The target is the EKC/KEOPS complex subunit TPRKB from Amphibalanus amphitrite.

Target sequence: MPEPVETTELRVGEEDIPVYIMTFKDVKNVKELKPMLMDGRINAALVSAKKIVSPFQLLVATNIALHNQLDGTMKTKNINSEIIFSLSPGKQISEAFRSFGAGPGDTAVAAVAVSDRSRLEPLCQALQGTAVPPEQLAQLADEQAVIKQYAVTEQELIVGTLEQAVVSRIASRCAT

Starting minibinder: MKIEVSDENYKVYVIDEDGIITVEVEFNDSDEKKKFEVRIPDGELYSAMIKDNTLYLLTKKGLYPFQL

Predicted starting complex, target first:
Amino acid sequence: MPEPVETTELRVGEEDIPVYIMTFKDVKNVKELKPMLMDGRINAALVSAKKIVSPFQLLVATNIALHNQLDGTMKTKNINSEIIFSLSPGKQISEAFRSFGAGPGDTAVAAVAVSDRSRLEPLCQALQGTAVPPEQLAQLADEQAVIKQYAVTEQELIVGTLEQAVVSRIASRCAT
Amino acid sequence: MKIEVSDENYKVYVIDEDGIITVEVEFNDSDEKKKFEVRIPDGELYSAMIKDNTLYLLTKKGLYPFQL
């Protein structure tokens, strides 16, 4: 298993669910990875790094997705797609995948696996790129694209951080 | 409702009784304990997470940070 992998446990109901996050840069073959994601050979969420400012952003979306799974209220087919959907401030599933899912032109991506670290192994074997610490997500992101995607205001950036504004948008989308 | 969350520094219990949320904090490296009440103006408590000495209480209407 290549490093670095960020490991966190999320409390979902009465269980602690481990979540594993990897980040990759200089990725050359997202186009070849997409069929493997679609047919389940890779059992992880693969997200464009363009609009991800931190591992915590991924964890908040993962927390929402896991609670939707527990409650039987998921809108998408599986936990990986639900994580991607939960990143989006909008309610349209296709727009969430277009905006946050790894696309063929992406050279930096993040991967999220829940419950089982070995779910990352097929991705690590197939991906042509460099694993970097997930803390590097802040440097890989396009901050202006993030601000636009989440409609972050100047006032929010005065009173807090971009990360705080983004996770607040992710958390509050359920009020919809 | 009672949510238990922990990390390498803290074990935190979040108890929601009739909209009054009590937070109990146990420090992993100390016998020190903290207990405080908070009010969340909107929504039901959904989840809790710890990051960087901060407890985040998540509701369907927002995210509320509290320093530990």

Every structure and binding effect described here is computed, and none has been measured.

## Candidate 1

Q: What does K51→S do in the binder's fifth strand?

A: The modelled interaction gets weaker. Neither version docks convincingly, so no contact can explain the difference. The starting design remains the parent, the best design so far.

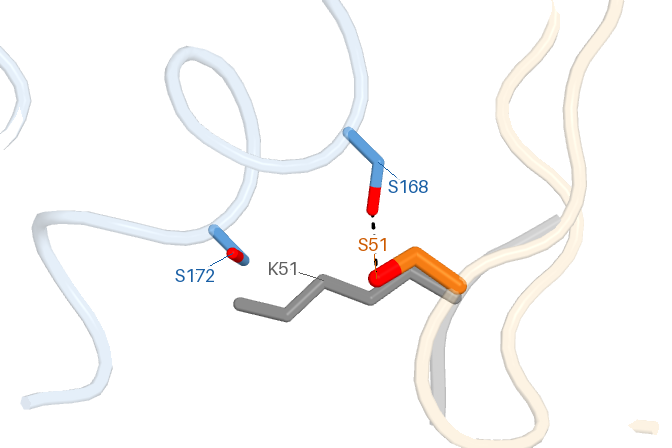
K51→S near target S168 and S172, with the old binder laid onto the new pose; the old side chain is gray, the new one orange and the target blue. Dashes in these pictures mark polar contacts in a single prediction; the description keeps to bonds found in a majority of the models.

## Candidate 2

Q: What about E4→K in the first strand with T59→W in the sixth?

A: The pair weakens the modelled interaction and is dropped. The binder's placement stays uncertain, and neither substitution can be singled out.

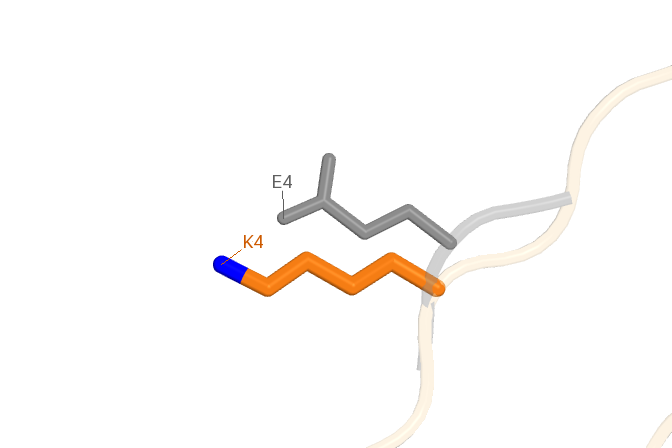
E4→K, with no target residue close enough to draw.

## Candidate 3

Q: How does S47→N fare in the fifth strand?

A: The modelled interaction gets stronger. A credible pose appears, with N47 lying against target R11 and hydrogen bonding to both its backbone and target N63. Asparagine's amide reaches farther than serine's hydroxyl, which probably lets it bridge the two. This becomes the parent.

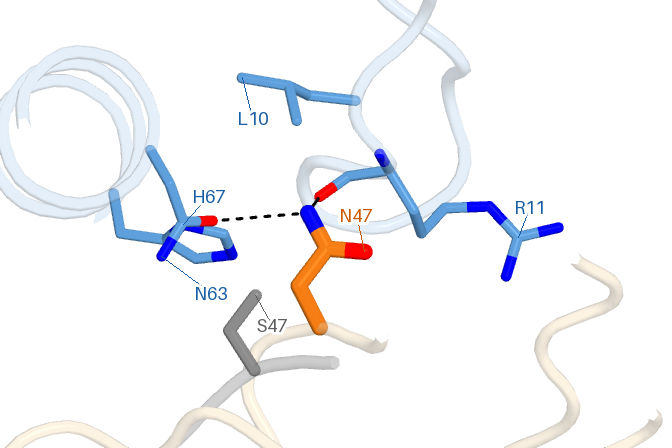
S47→N with target L10, R11, N63 and H67.

## Candidate 4

Q: What happens with E4→K alone?

A: The modelled interaction weakens, so E4 stays. Neither side chain touches the target consistently, leaving the cost of this charge reversal unexplained.

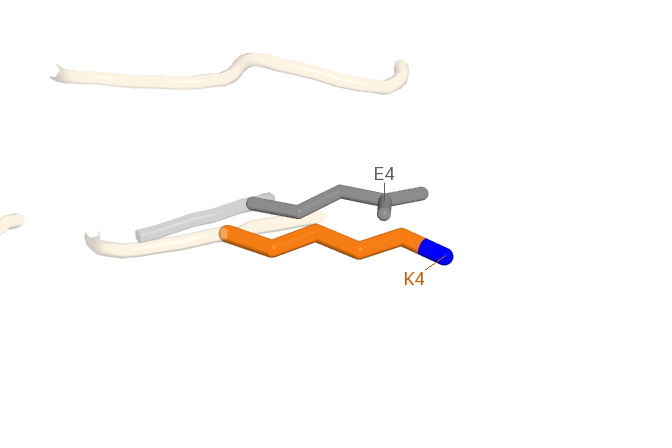
E4→K, with no target residue within drawing range.

## Candidate 5

Q: What follows from N47→E?

A: The modelled interaction gets much weaker. The pose that held binder N47 against target R11 and N63 becomes unreliable. Glutamate is longer, charged and unable to donate a side-chain hydrogen bond, so it probably cannot reproduce the bridge. N47 is retained.

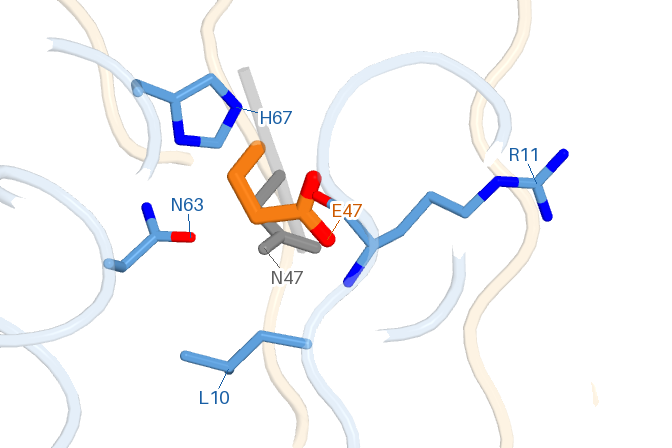
N47→E beside target L10, R11, N63 and H67.

## Candidate 6

Q: How does N47→V work with L63→M in the seventh strand?

A: Together they make the modelled interaction much weaker. No dependable pose remains. Valine lacks the amide that bonded to target R11 and N63, while flexible methionine replaces a leucine resting on target V167 and A171. Either could be responsible, and neither is kept.

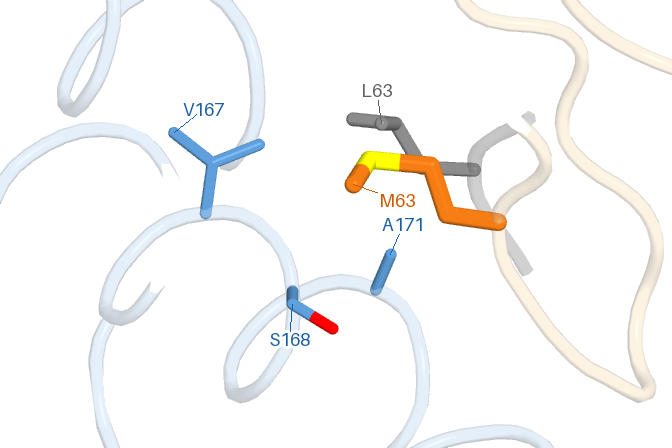
L63→M near target V167, S168 and A171.

## Candidate 7

Q: What is the effect of K51→F?

A: A much weaker modelled interaction rules it out. The parent's lysine lies against target F56 and forms a salt bridge with target E163, whereas the variant has no trustworthy placement. A rigid, nonpolar ring probably makes a poor neighbour for that carboxylate.

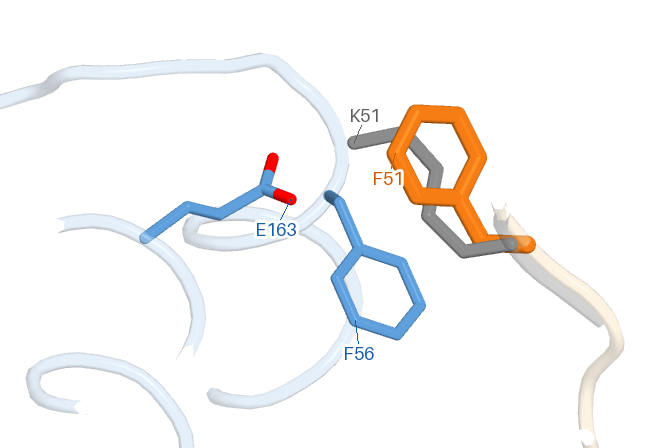
K51→F with target F56 and E163, the variant laid onto the earlier design's pose.

## Candidate 8

Q: What comes of Y46→R in the fifth strand with K61→Y in a loop?

A: The modelled interaction gets much stronger. Binder R46 still leans on target H67, giving up a backbone hydrogen bond there, and turns tyrosine's hydrogen bond with target D71 into a salt bridge. Binder Y61 covers target C174 as well as the A175 that lysine touched, and binder K60 now reaches C174 too.

Charge pairing and a broader nonpolar surface may both help, though their shares are unknown. Both substitutions enter the parent.

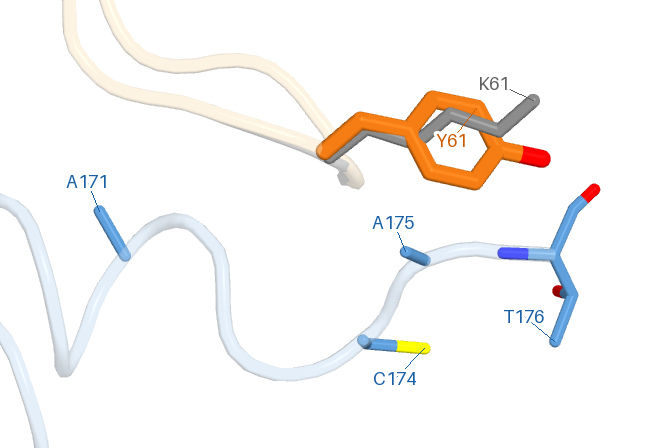
K61→Y with target A171, C174, A175 and T176.

## Candidate 9

Q: Where do N47→S and Y61→H lead?

A: They leave the modelled interaction much weaker. Serine keeps the hydrogen bond to target N63 but loses target R11, as does binder K2. The smaller histidine only grazes target A171, S172 and A175, and binder K60 leaves C174.

New contacts from binder R46 to target H67 and binder M49 to target L59 apparently cannot compensate. Either substitution may carry the cost, and the parent stands.

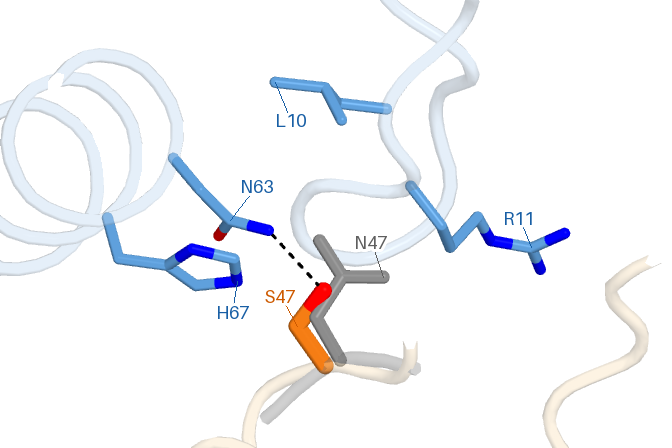
N47→S among target L10, R11, N63 and H67.

## Candidate 10

Q: How do M49→Y and K51→H fare, both in the fifth strand?

A: The modelled interaction becomes much weaker. Like methionine, tyrosine touches target L10 and F56, but it trades V60 and N63 for L59. Histidine stays on F56 and hydrogen bonds to target E163 in place of the salt bridge. Binder L58 gains target N63, while binder K60 loses target C174.

Tyrosine's bulk or the lost charge could be to blame. Both substitutions are discarded.

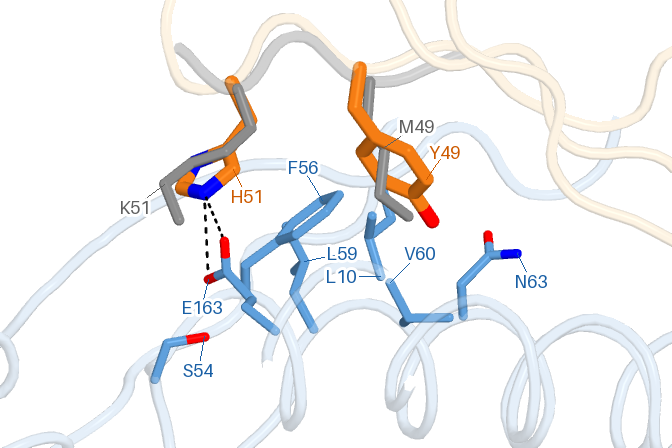
M49→Y and K51→H with target L10, F56, L59, V60, N63 and E163.

## Candidate 11

Q: What does M49→L do?

A: It strengthens the modelled interaction and joins the parent. Leucine keeps target L10 and F56 and exchanges V60 and N63 for L59. Tyrosine had the same partners, so contacts alone do not explain the gain. Leucine's compact, less flexible shape may fit this hydrophobic patch better.

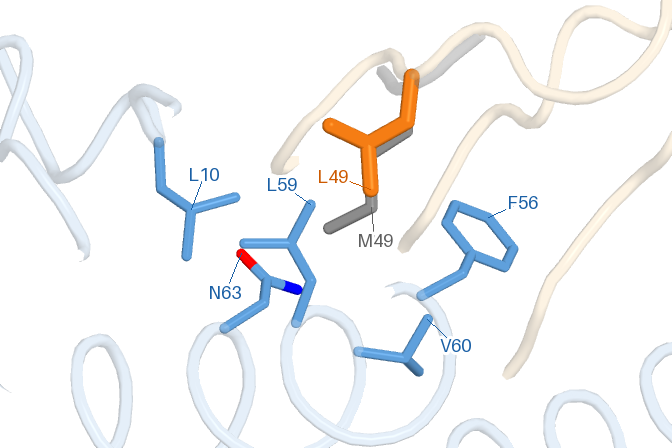
M49→L with target L10, F56, L59, V60 and N63.

## Candidate 12

Q: What happens with L63→F?

A: The modelled interaction gets much weaker. Leucine nestles against target V167 and A171, but with phenylalanine the docking becomes uncertain. Both are hydrophobic, so shape or size probably matters against this helix. L63 stays.

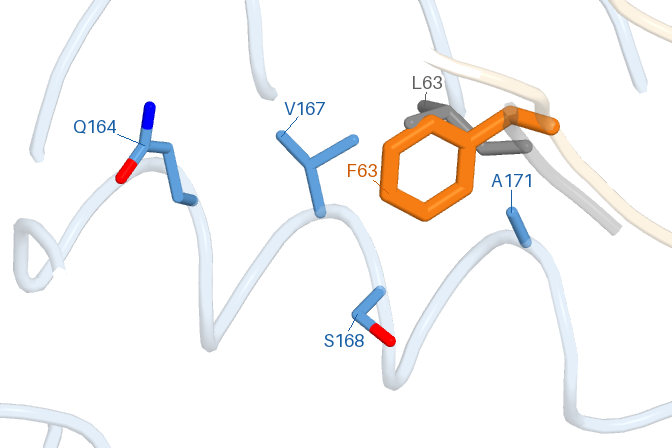
L63→F near target Q164, V167, S168 and A171.

## Candidate 13

Q: What about K51→S with L58→F in the sixth strand?

A: The modelled interaction is weaker, and the parent is unchanged. Serine still touches target F56, with a hydrogen bond replacing the salt bridge to target E163. Phenylalanine meets target V60, as leucine did.

The binder seems to shift: its T54 and Y56 gain target Q164 and V167, while its Y61 loses target A175 and its G62 loses a backbone hydrogen bond to target A171. This pair alone cannot separate the causes.

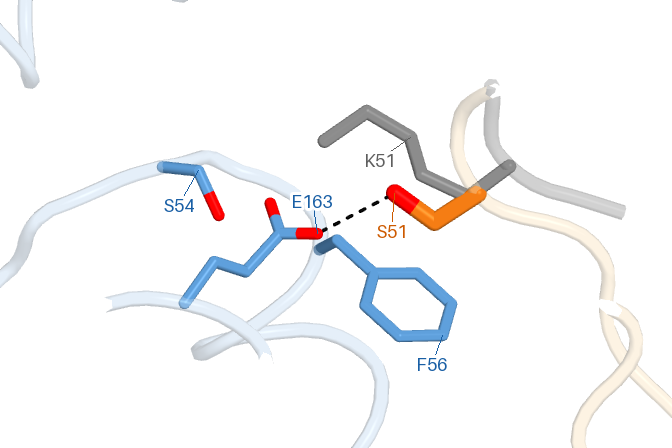
K51→S with target S54, F56 and E163.

## Candidate 14

Q: How does K51→R compare?

A: The modelled interaction is about the same. Arginine preserves the packing on target F56 and the salt bridge to target E163, suggesting that either long, positive side chain serves. The parent keeps lysine.

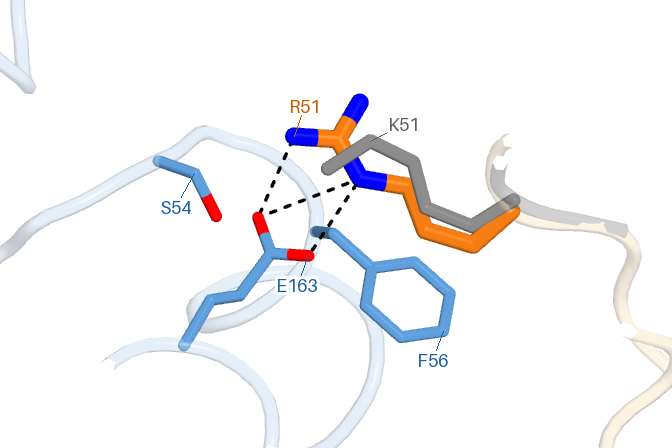
K51→R beside target S54, F56 and E163.

## Candidate 15

Q: What does L58→F do by itself?

A: The modelled interaction weakens sharply, so leucine stays. The ring still touches target V60, but binder G62 loses its backbone hydrogen bond to target A171, perhaps because the added bulk displaces the binder. The loss exceeds that of candidate 13, hinting that K51→S partly offset it there.

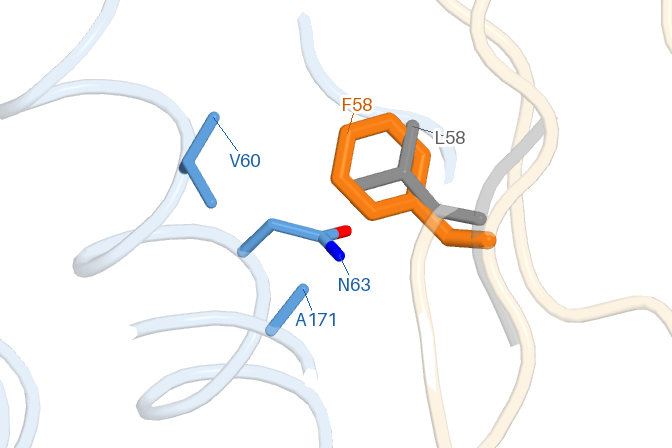
L58→F with target V60, N63 and A171.

## Candidate 16

Q: And L58→G?

A: The modelled interaction gets much weaker, and L58 is retained. Glycine has no side chain to hold target V60. Binder K2, L49 and Y61 also lose contacts with target R11, L59 and A175, respectively. With both larger and smaller residues faring poorly, leucine seems to set the spacing across the interface.

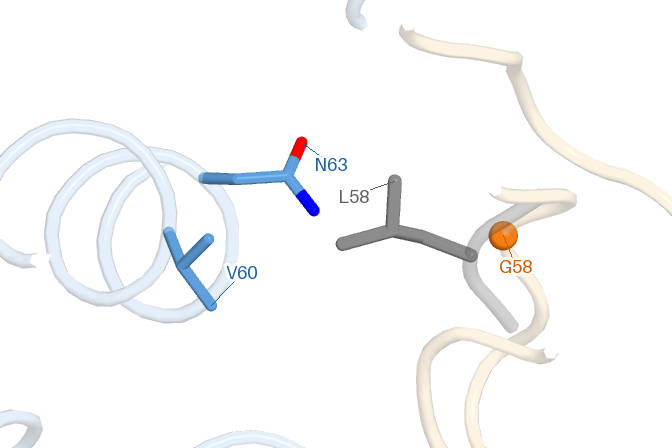
L58→G near target V60 and N63.

## Candidate 17

Q: What results from G62→A in the seventh strand?

A: The modelled interaction hardly changes, and the parent keeps glycine. Alanine only brushes target A171, without glycine's backbone hydrogen bond. That bond therefore looks dispensable, and its loss is unlikely to explain the L58→F result alone.

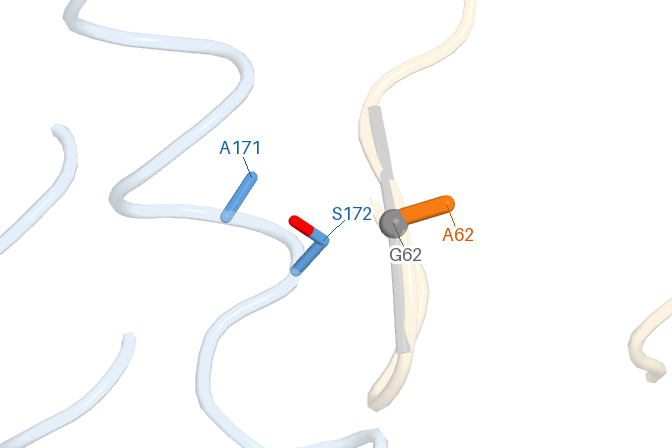
G62→A beside target A171 and S172.

## What the target wants

The best design is candidate 11, carrying Y46→R, S47→N, M49→L and K61→Y. Its modelled interaction is much stronger than the starting design's, and its interface is predicted with confidence.

Final sequence: MKIEVSDENYKVYVIDEDGIITVEVEFNDSDEKKKFEVRIPDGELRNALIKDNTLYLLTKYGLYPFQL

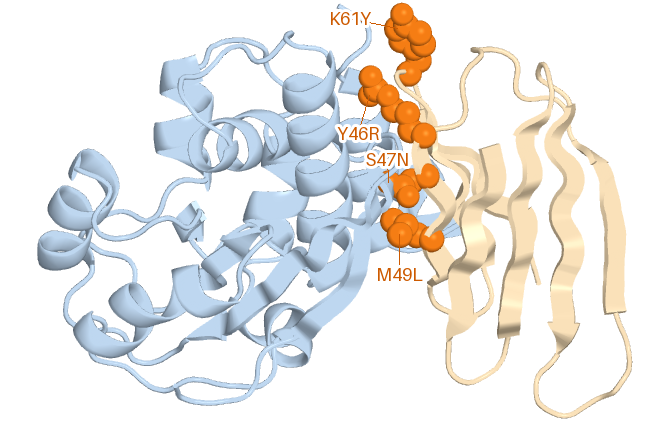
The final complex, with the target pale blue, the binder pale orange and the side chains that differ from the start as orange spheres.

The predictions favor a hydrophobic centre made of leucines: binder L49 on target L10, F56 and L59, binder L58 on target V60, and binder L63 on target V167 and A171. Binder Y56 adds packing on target F56.

Around that centre, they favor asparagine at binder position 47, bridging target R11 and N63, and lysine or arginine at 51, facing target E163. They also favor binder R46 by target H67 and D71 and binder Y61 on target A175, although these were introduced only as a pair. Position 62 accepts glycine or alanine.

The predictions argue against phenylalanine at binder positions 51, 58 or 63, glycine at 58, glutamate at 47 and lysine at 4.